# Pairing a Minibinder with a Knr4/Smi1-like Domain

How does a small protein hold on to a surface that is partly exposed backbone, partly acidic and partly greasy? Polar groups give up water on binding and need new partners, while nonpolar ones need a close fit. That was the problem posed by this site on a Knr4/Smi1-like domain-containing protein from Ornithinimicrobium.

The target sequence was: MAQALGRIEAAHARLRRDTLLRALRPGLGALELDRSLRDAGLPDDALVRSLFGWHDGVDTDGAVLGDLWLFPGFYPLSLQDALLHAAAFRSHPRRGADWLPVFADGGGDFYVVDLGDGREGAVRRLRNDEWDQPVEFADLADMVRTVATAFDDGVYHVDDEGWLEMDDAAFARLARQLNPGMRHWAEP

The starting minibinder, 66 residues long, was: MKRIKQIQYRVDEKDLDELLGELLEEFEVEEILEVIKQDYPEPTIYNVYVRTKKGELLAFHIIAKK

The two are predicted to dock like this:
């Protein structure tokens, strides 16, 4: 996973995504992260530790969120913000008690790590106002590798207005190739 | 327009009206188009969609801590 996170960061440098790179917060120490998860009643996870050890999300105050996207549509949450949203999920009938959001769009959509028993580390897409929260990746490592490859293959790009965009069909093909066991990406 | 700039702010709930007044002035907002509230136990999230006097469409994403 660390190599793929490094590939993503290098891709933002190549694309001149300087606002994102400056906004990336320092990574958390493993002890601080494990204590914060424990205090929130969440299981620990090695890939969650690797993600927040890399960077503790972005500093969003006063920022245009599109400038802070790690990949099209989504910025990385700080652990503090992730835990704030996770607490809200516990009172929601369509959310799991052990879901940790790690990426957000700002409109109520998330990618979450499902830390529940028997689901340890699956990545779900949460869409606001929908009942369906499909598993899109088997774990964070698979997601981050797919994102890194989408940058490297030019599936992600910066458009003429400065937005980080993707070729949706190309991404679906790439995700299917890299995640052949995931039903979400299978051909209809 | 297929993209709208969304700018994120943090505020204590008691200070929300003051922040919003400051944003409306700073961005020279001509019209508030829509306010979407997501009322979690903590926090409340507001997405305030506006049009500026220059005609630009923006969204203020406000995380209001109770």
């Amino acid at each position: 996973m660390a190599q793929a996170l490094g590939r993503i960061e290098a891709a933002h440098a190549r694309l001149r995504r300087d606002t994102l790179l400056r906004a990336l917060r320092p990574g958390l120490g493993a002890l601080e992260l494990d204590r914060s998860l424990r205090d929130a009643g969440l299981p620990d996870d090695a890939l969650v530790r690797s993600l927040f050890g890399w960077h503790d999300g972005v500093d969003t105050d006063g920022a245009v969120l599109g400038d802070l996207w790690l990949f099209p549509g989504f910025y990385p949450l700080s652990l503090q913000d992730a835990l704030l949203h996770a607490a809200a999920f516990r009172s929601h009938p369509r959310r799991g008690a052990d879901w940790l959001p790690v990426f957000a769009d700002g409109g109520g959509d998330f990618y979450v790590v499902d830390l529940g028993d028997g689901r340890e580390g699956a990545v779900r897409r949460l869409r606001n106002d929908e009942w369906d929260q499909p598993v899109e990746f088997a774990d964070l490592a698979d997601m981050v590798r797919t994102v890194a490859t989408a940058f490297d293959d030019g599936v992600y790009h910066v458009d003429d207005e400065g937005w980080l965009e993707m070729d949706d069909a190309a991404f679906a093909r790439l995700a299917r190739q890299l995640n052949p066991g995931m039903r979400h990406w299978a051909e209809p | 327009m297929k993209r709208i700039k969304q700018i994120q702010y943090r505020v204590d709930e008691k200070d929300l009206d003051e922040l919003l007044g400051e944003l409306l002035e700073e961005f020279e907002v001509e019209e508030i188009l829509e306010v979407i509230k997501q009322d979690y136990p903590e926090p409340t999230i507001y997405n305030v969609y506006v049009r500026t006097k220059k005609g630009e469409l923006l969204a203020f994403h406000i995380i209001a801590k109770k």

Nothing here was measured; every structure and outcome came from a prediction model. Each design was made from the best one so far, the incumbent, and compared with it.

## The binder's sheet and the target's glycines

The first design put alanine in place of Phe27 and glutamine in place of His61. Phe27, in the binder's helix, had no lasting contact with the target. His61, on its fourth strand, lay against target Gly106 and hydrogen-bonded to that residue's backbone.

Predicted binding was essentially unchanged, and the starting design stayed. Glutamine kept the hydrogen bond without the packing, suggesting that the histidine ring was dispensable.

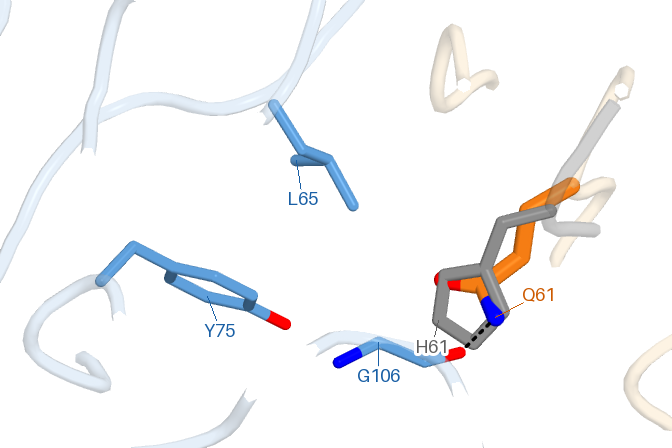
Glutamine in place of His61 near target Leu65, Tyr75 and Gly106, with the old side chain gray, the new one orange and target residues blue. Only one of the repeated predictions is pictured each time, with dashes for its possible hydrogen bonds; a bond that most other predictions lack is treated as absent in the text.

Next came leucine in place of Tyr9, which rested on target Gly62 from the binder's first strand. This design underperformed in silico, and the model could not place it reliably. Perhaps a flat ring covered the glycine backbone in a way that branched leucine could not.

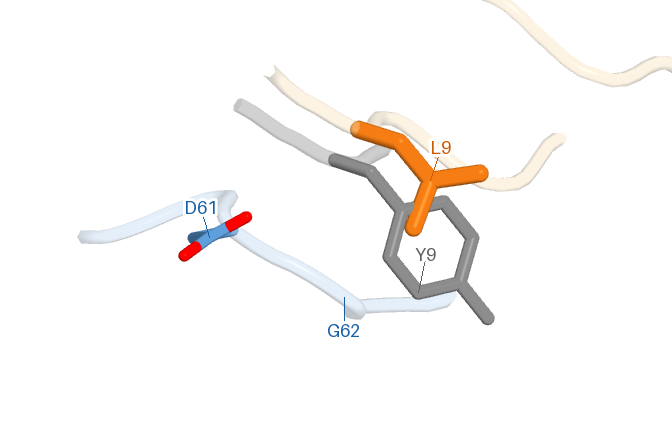
Leucine in place of Tyr9, beside target Asp61 and Gly62.

## The loop by the tryptophans

Two replacements came together near the binder's amino terminus: leucine in place of Arg3 and valine in place of Ile4. Arg3 lay against target Trp69, Trp163 and Glu165, forming a salt bridge with the last, while Ile4 only grazed Trp163.

Predicted binding was weaker, and no trustworthy arrangement of the complex emerged. The two effects could not be separated.

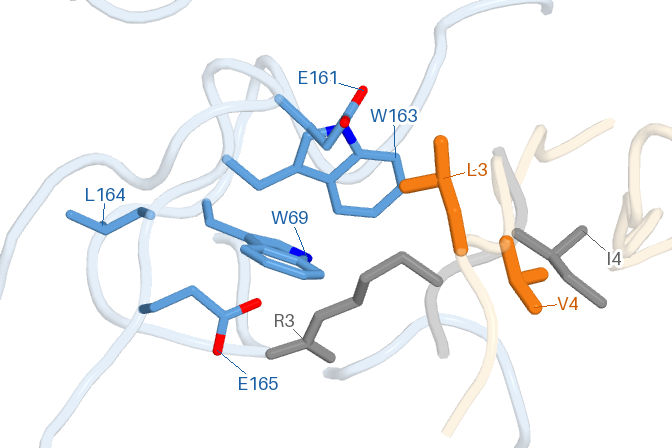
Leucine in place of Arg3 and valine in place of Ile4, near target Trp69, Trp163 and Glu165.

What about glutamine in place of Arg3 alone, facing the same tryptophans and glutamate? The predicted effect was negative, again with the binder's position uncertain. Glutamine is polar but shorter and neutral, so arginine's reach, its charge or both probably mattered.

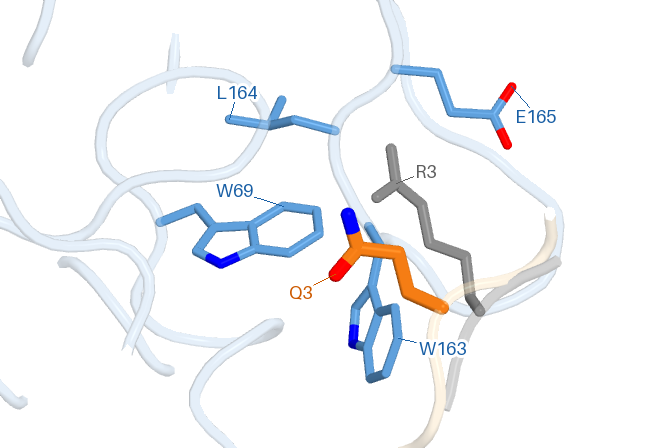
Glutamine in place of Arg3, with target Trp69, Trp163 and Glu165.

## Beside the target helix

At the far end of the first strand, tyrosine went in place of Arg10, which had formed a salt bridge with target Asp81. The design was predicted to bind better and became the incumbent.

The ring packed against target Asp81 and Leu84. Elsewhere, binder Gln8 settled onto target Tyr75 and binder Lys65 onto Leu84, although some other packing was lost. A broad ring may have been worth more than an ion pair competing with water.

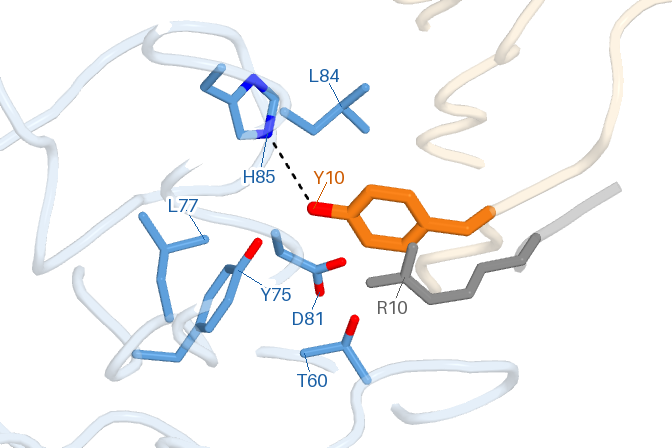
Tyrosine in place of Arg10, near target Thr60, Asp81, Leu84 and His85.

The following design had tyrosine in place of Lys65, the fourth-strand residue now touching target Leu84. Predicted binding was reduced. The ring scarcely reached Leu84, and binder Gln8 lost its packing against target Tyr75. Flexible lysine possibly fitted this spot more easily.

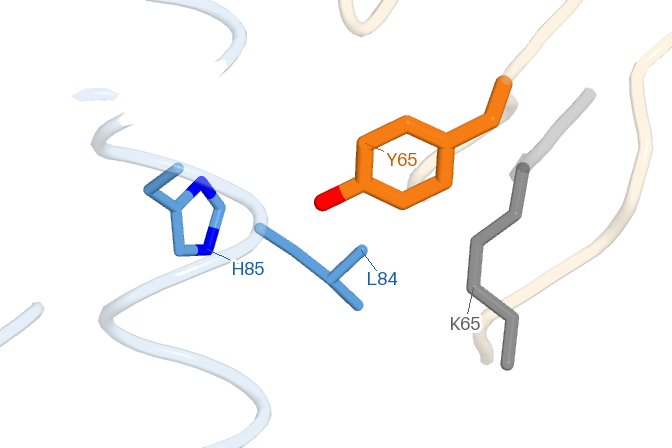
Tyrosine in place of Lys65, beside target Leu84 and His85.

## The paired strands

Leucine in place of Ile7 was combined with histidine in place of Gln38. On the first strand, Ile7 covered target Gly62, Ala63 and Val64; on the second, Gln38 hydrogen-bonded to target Asn128.

The pair was predicted to bind worse. Histidine kept the Asn128 bond and added one to the backbone of target Gly107, but leucine lost Gly62, and binder Gln8 no longer packed against target Thr60. Isoleucine's preference for strands might explain this, though neither replacement was tested alone.

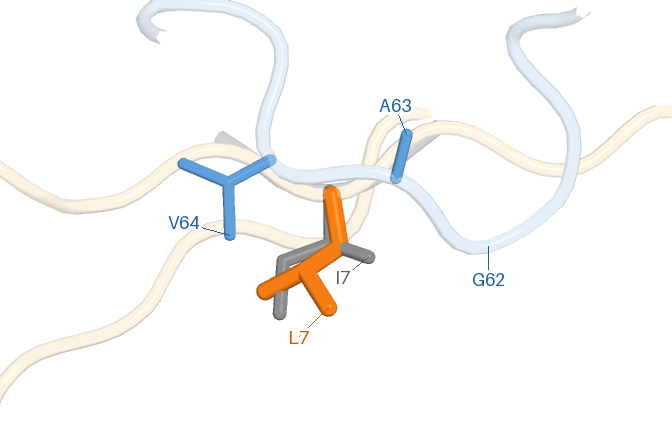
Leucine in place of Ile7, along target Gly62, Ala63 and Val64.

Then arginine went in place of both Gln6 and Gln8. Gln6 paired backbone to backbone with target Leu65 and packed against it. Gln8 paired likewise with target Gly62 and Ala63, and nestled among Thr60, Leu65 and Tyr75, hydrogen-bonding to the threonine and tyrosine.

Predicted binding was far weaker, with no dependable placement of the binder. Long, charged side chains probably disrupted this closely fitted strand pairing, but either one could have been responsible.

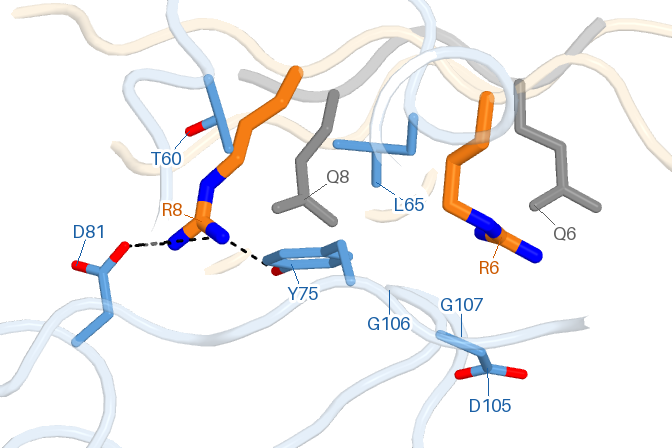
Arginine in place of Gln6 and Gln8, near target Thr60, Leu65, Tyr75 and Asp105.

## Farther along the helix

Another design carried methionine in place of Tyr40 and asparagine in place of His61. In the incumbent, Tyr40 on the second strand touched target His92, and His61 still met target Gly106.

Predicted binding was improved, and both were carried forward. Methionine lay against target Phe89, asparagine preserved the Gly106 hydrogen bond, and binder Asp39 gained a backbone hydrogen bond to target His92 and a salt bridge with target Arg94. A pliable nonpolar chain may have suited the helix surface, although the credit belonged to the pair.

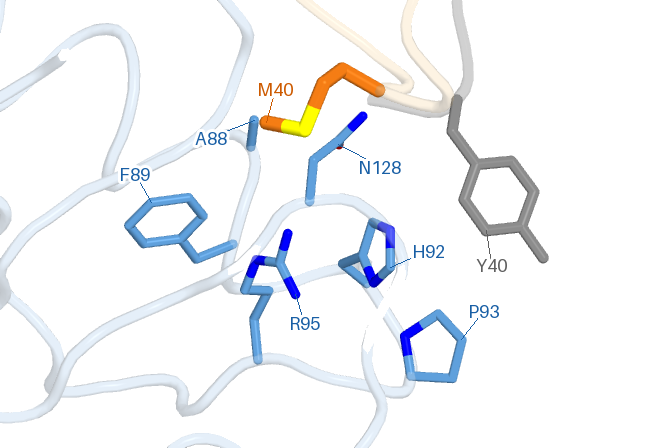
Methionine in place of Tyr40, near target Ala88, Phe89 and His92.

In the adjoining loop, threonine went in place of Glu42, which only brushed target Leu84 and Ala88. This design outperformed the incumbent in silico and succeeded it.

Threonine made equally faint contact, and the salt bridge from binder Asp39 disappeared, so the contacts did not explain the gain. Removing a negative charge near an acidic target was one possible reason.

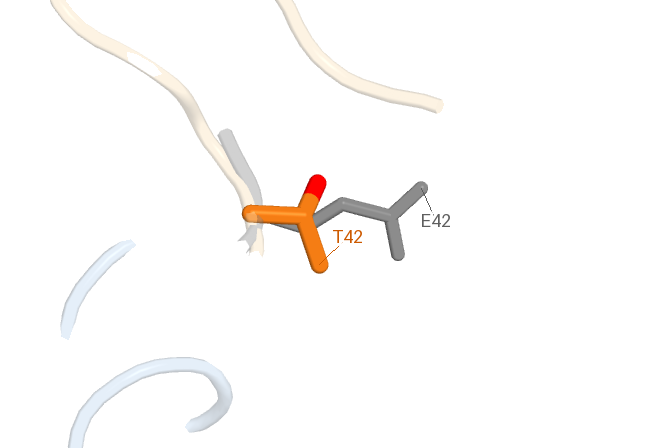
Threonine in place of Glu42, with no target residue near enough to draw.

## The tryptophan and glutamate patch

Back at the amino terminus, methionine was tried in place of Arg3, which still engaged target Trp69, Trp163 and Glu165. Predicted binding was reduced. Methionine retained only Trp163, suggesting that a long, flexible chain alone was insufficient.

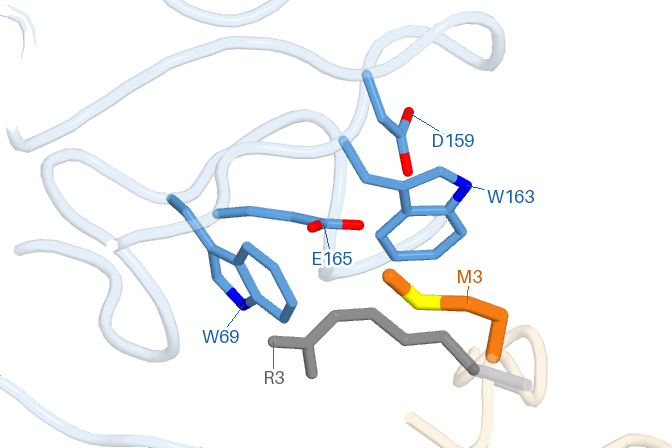
Methionine in place of Arg3, with target Trp69, Trp163 and Glu165.

Tyrosine in place of Arg3 offered those same partners an aromatic ring. It underperformed in silico. The ring touched target Trp163 and Glu165 but missed Trp69 and could form no salt bridge. Arginine's flat, positive tip probably served both the aromatic rings and the acid.

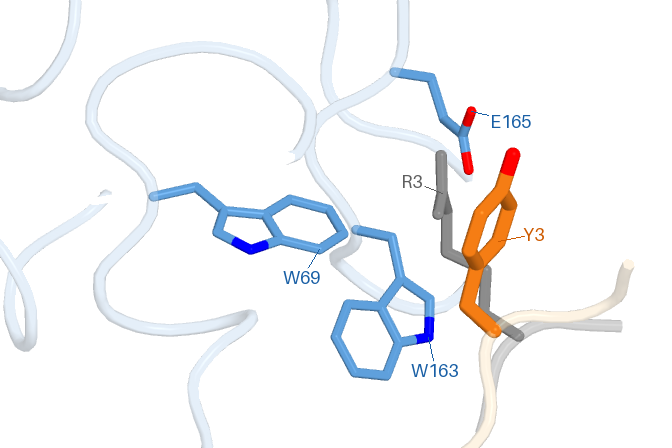
Tyrosine in place of Arg3, with target Trp69, Trp163 and Glu165.

## Across strand, helix and loop

The next design put asparagine in place of Gln6 and aspartate in place of Tyr10. Gln6 paired with and leaned on target Leu65. Tyr10 packed against target Asp81 and Leu84, with a hydrogen bond to His85 and a backbone one to Asp61.

The predicted effect was negative. Asparagine kept the pairing but lost the packing. Aspartate hydrogen-bonded to target Thr60, yet sat close to the target's Asp61 and Asp81. Charge repulsion and lost packing were both plausible causes.

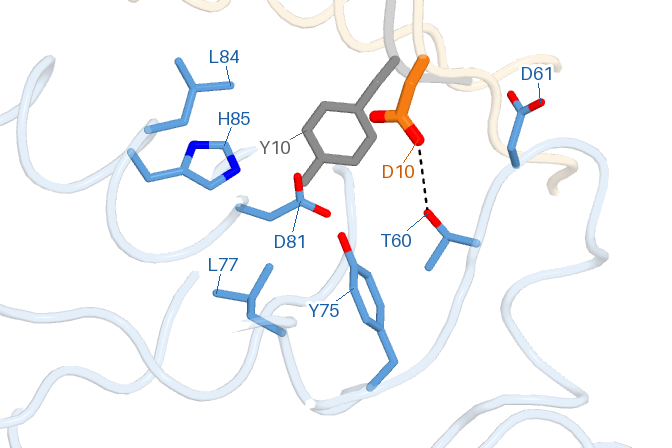
Aspartate in place of Tyr10, near target Thr60, Asp61 and Asp81.

Alanine then went in place of both Val29 and Pro43. Val29 sat in a loop without persistent target contact, while Pro43, on the third strand, touched target Leu84 and His85. Predicted binding was stronger, and this became the incumbent.

The binder shifted, with Ala43 keeping only Leu84. Binder Met40 gained Leu84 as Tyr10 left it, and new hydrogen bonds joined Tyr10 to target Thr60 and binder Gln6 to the backbone of target Asp105. Other contacts were lost. Removing proline's rigid ring may have let the sheet resettle, though a contribution from Ala29 could not be excluded.

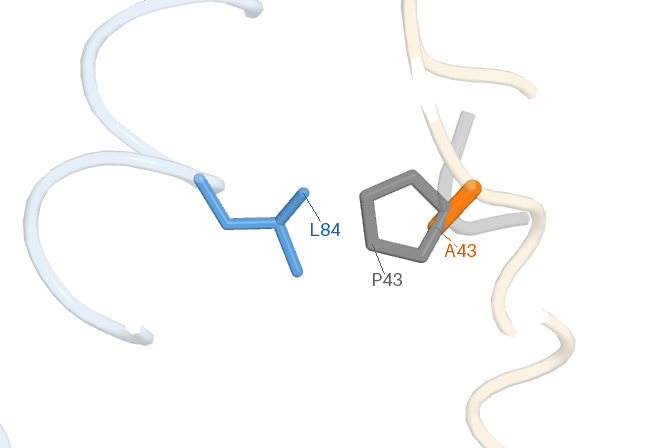
Alanine in place of Pro43 beside target Leu84, with the old binder overlaid on the new pose.

Lysine in place of Arg3 came with asparagine in place of Tyr10. Arg3 held the two target tryptophans and its Glu165 salt bridge, while Tyr10 packed against and hydrogen-bonded to target Thr60, Asp61 and Asp81.

This design was predicted to bind worse. Lysine formed salt bridges with target Asp159 and Glu165 and touched Trp163, but lost Trp69. Asparagine kept only the backbone bond to target Asp61. Either loss could have outweighed the added salt bridge.

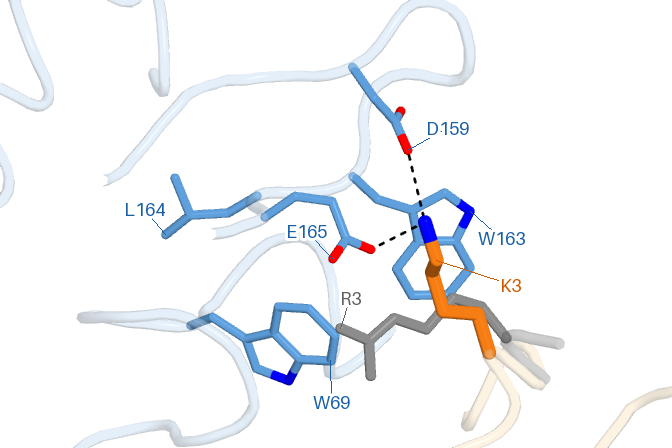
Lysine in place of Arg3, near target Trp69, Asp159, Trp163 and Glu165.

## The whole interface

The best design carried Tyr10, Ala29, Met40, Thr42, Ala43 and Asn61. It was predicted to bind far better than the start, with a confidently modelled interface.

Its sequence was: MKRIKQIQYYVDEKDLDELLGELLEEFEAEEILEVIKQDMPTATIYNVYVRTKKGELLAFNIIAKK

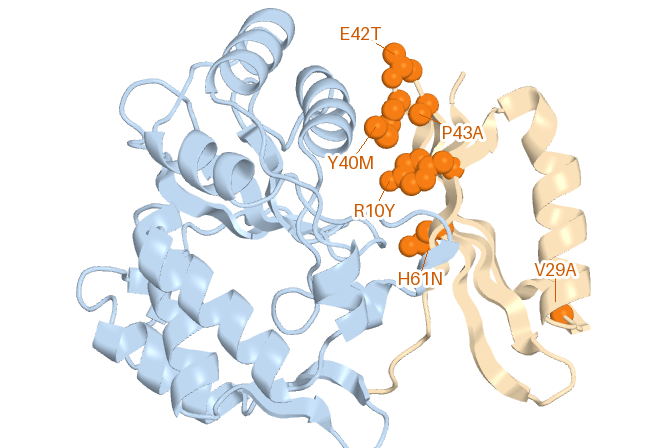
The final complex, with the target pale blue, the binder pale orange and side chains that differ from the start as orange spheres.

So what did this target want? The predictions favored a binder strand paired with target Gly62, Ala63 and Leu65, keeping Gln6, Gln8, Tyr9 and possibly Ile7. At one end they favored binder Arg3, spanning both target tryptophans and Glu165, and at the other Tyr10, against target Thr60 and Asp81. Nonpolar Met40 and small Ala43 met the target helix around Leu84, and polar Asn61 bonded to the backbone of target Gly106, though each arrived with a second replacement. Threonine was preferred to glutamate at binder position 42.

The predictions argued against giving up Arg3, and against leucine at binder position 9 or tyrosine at 65. Paired replacements also cautioned against arginines at 6 and 8, and against short polar or acidic side chains at 10.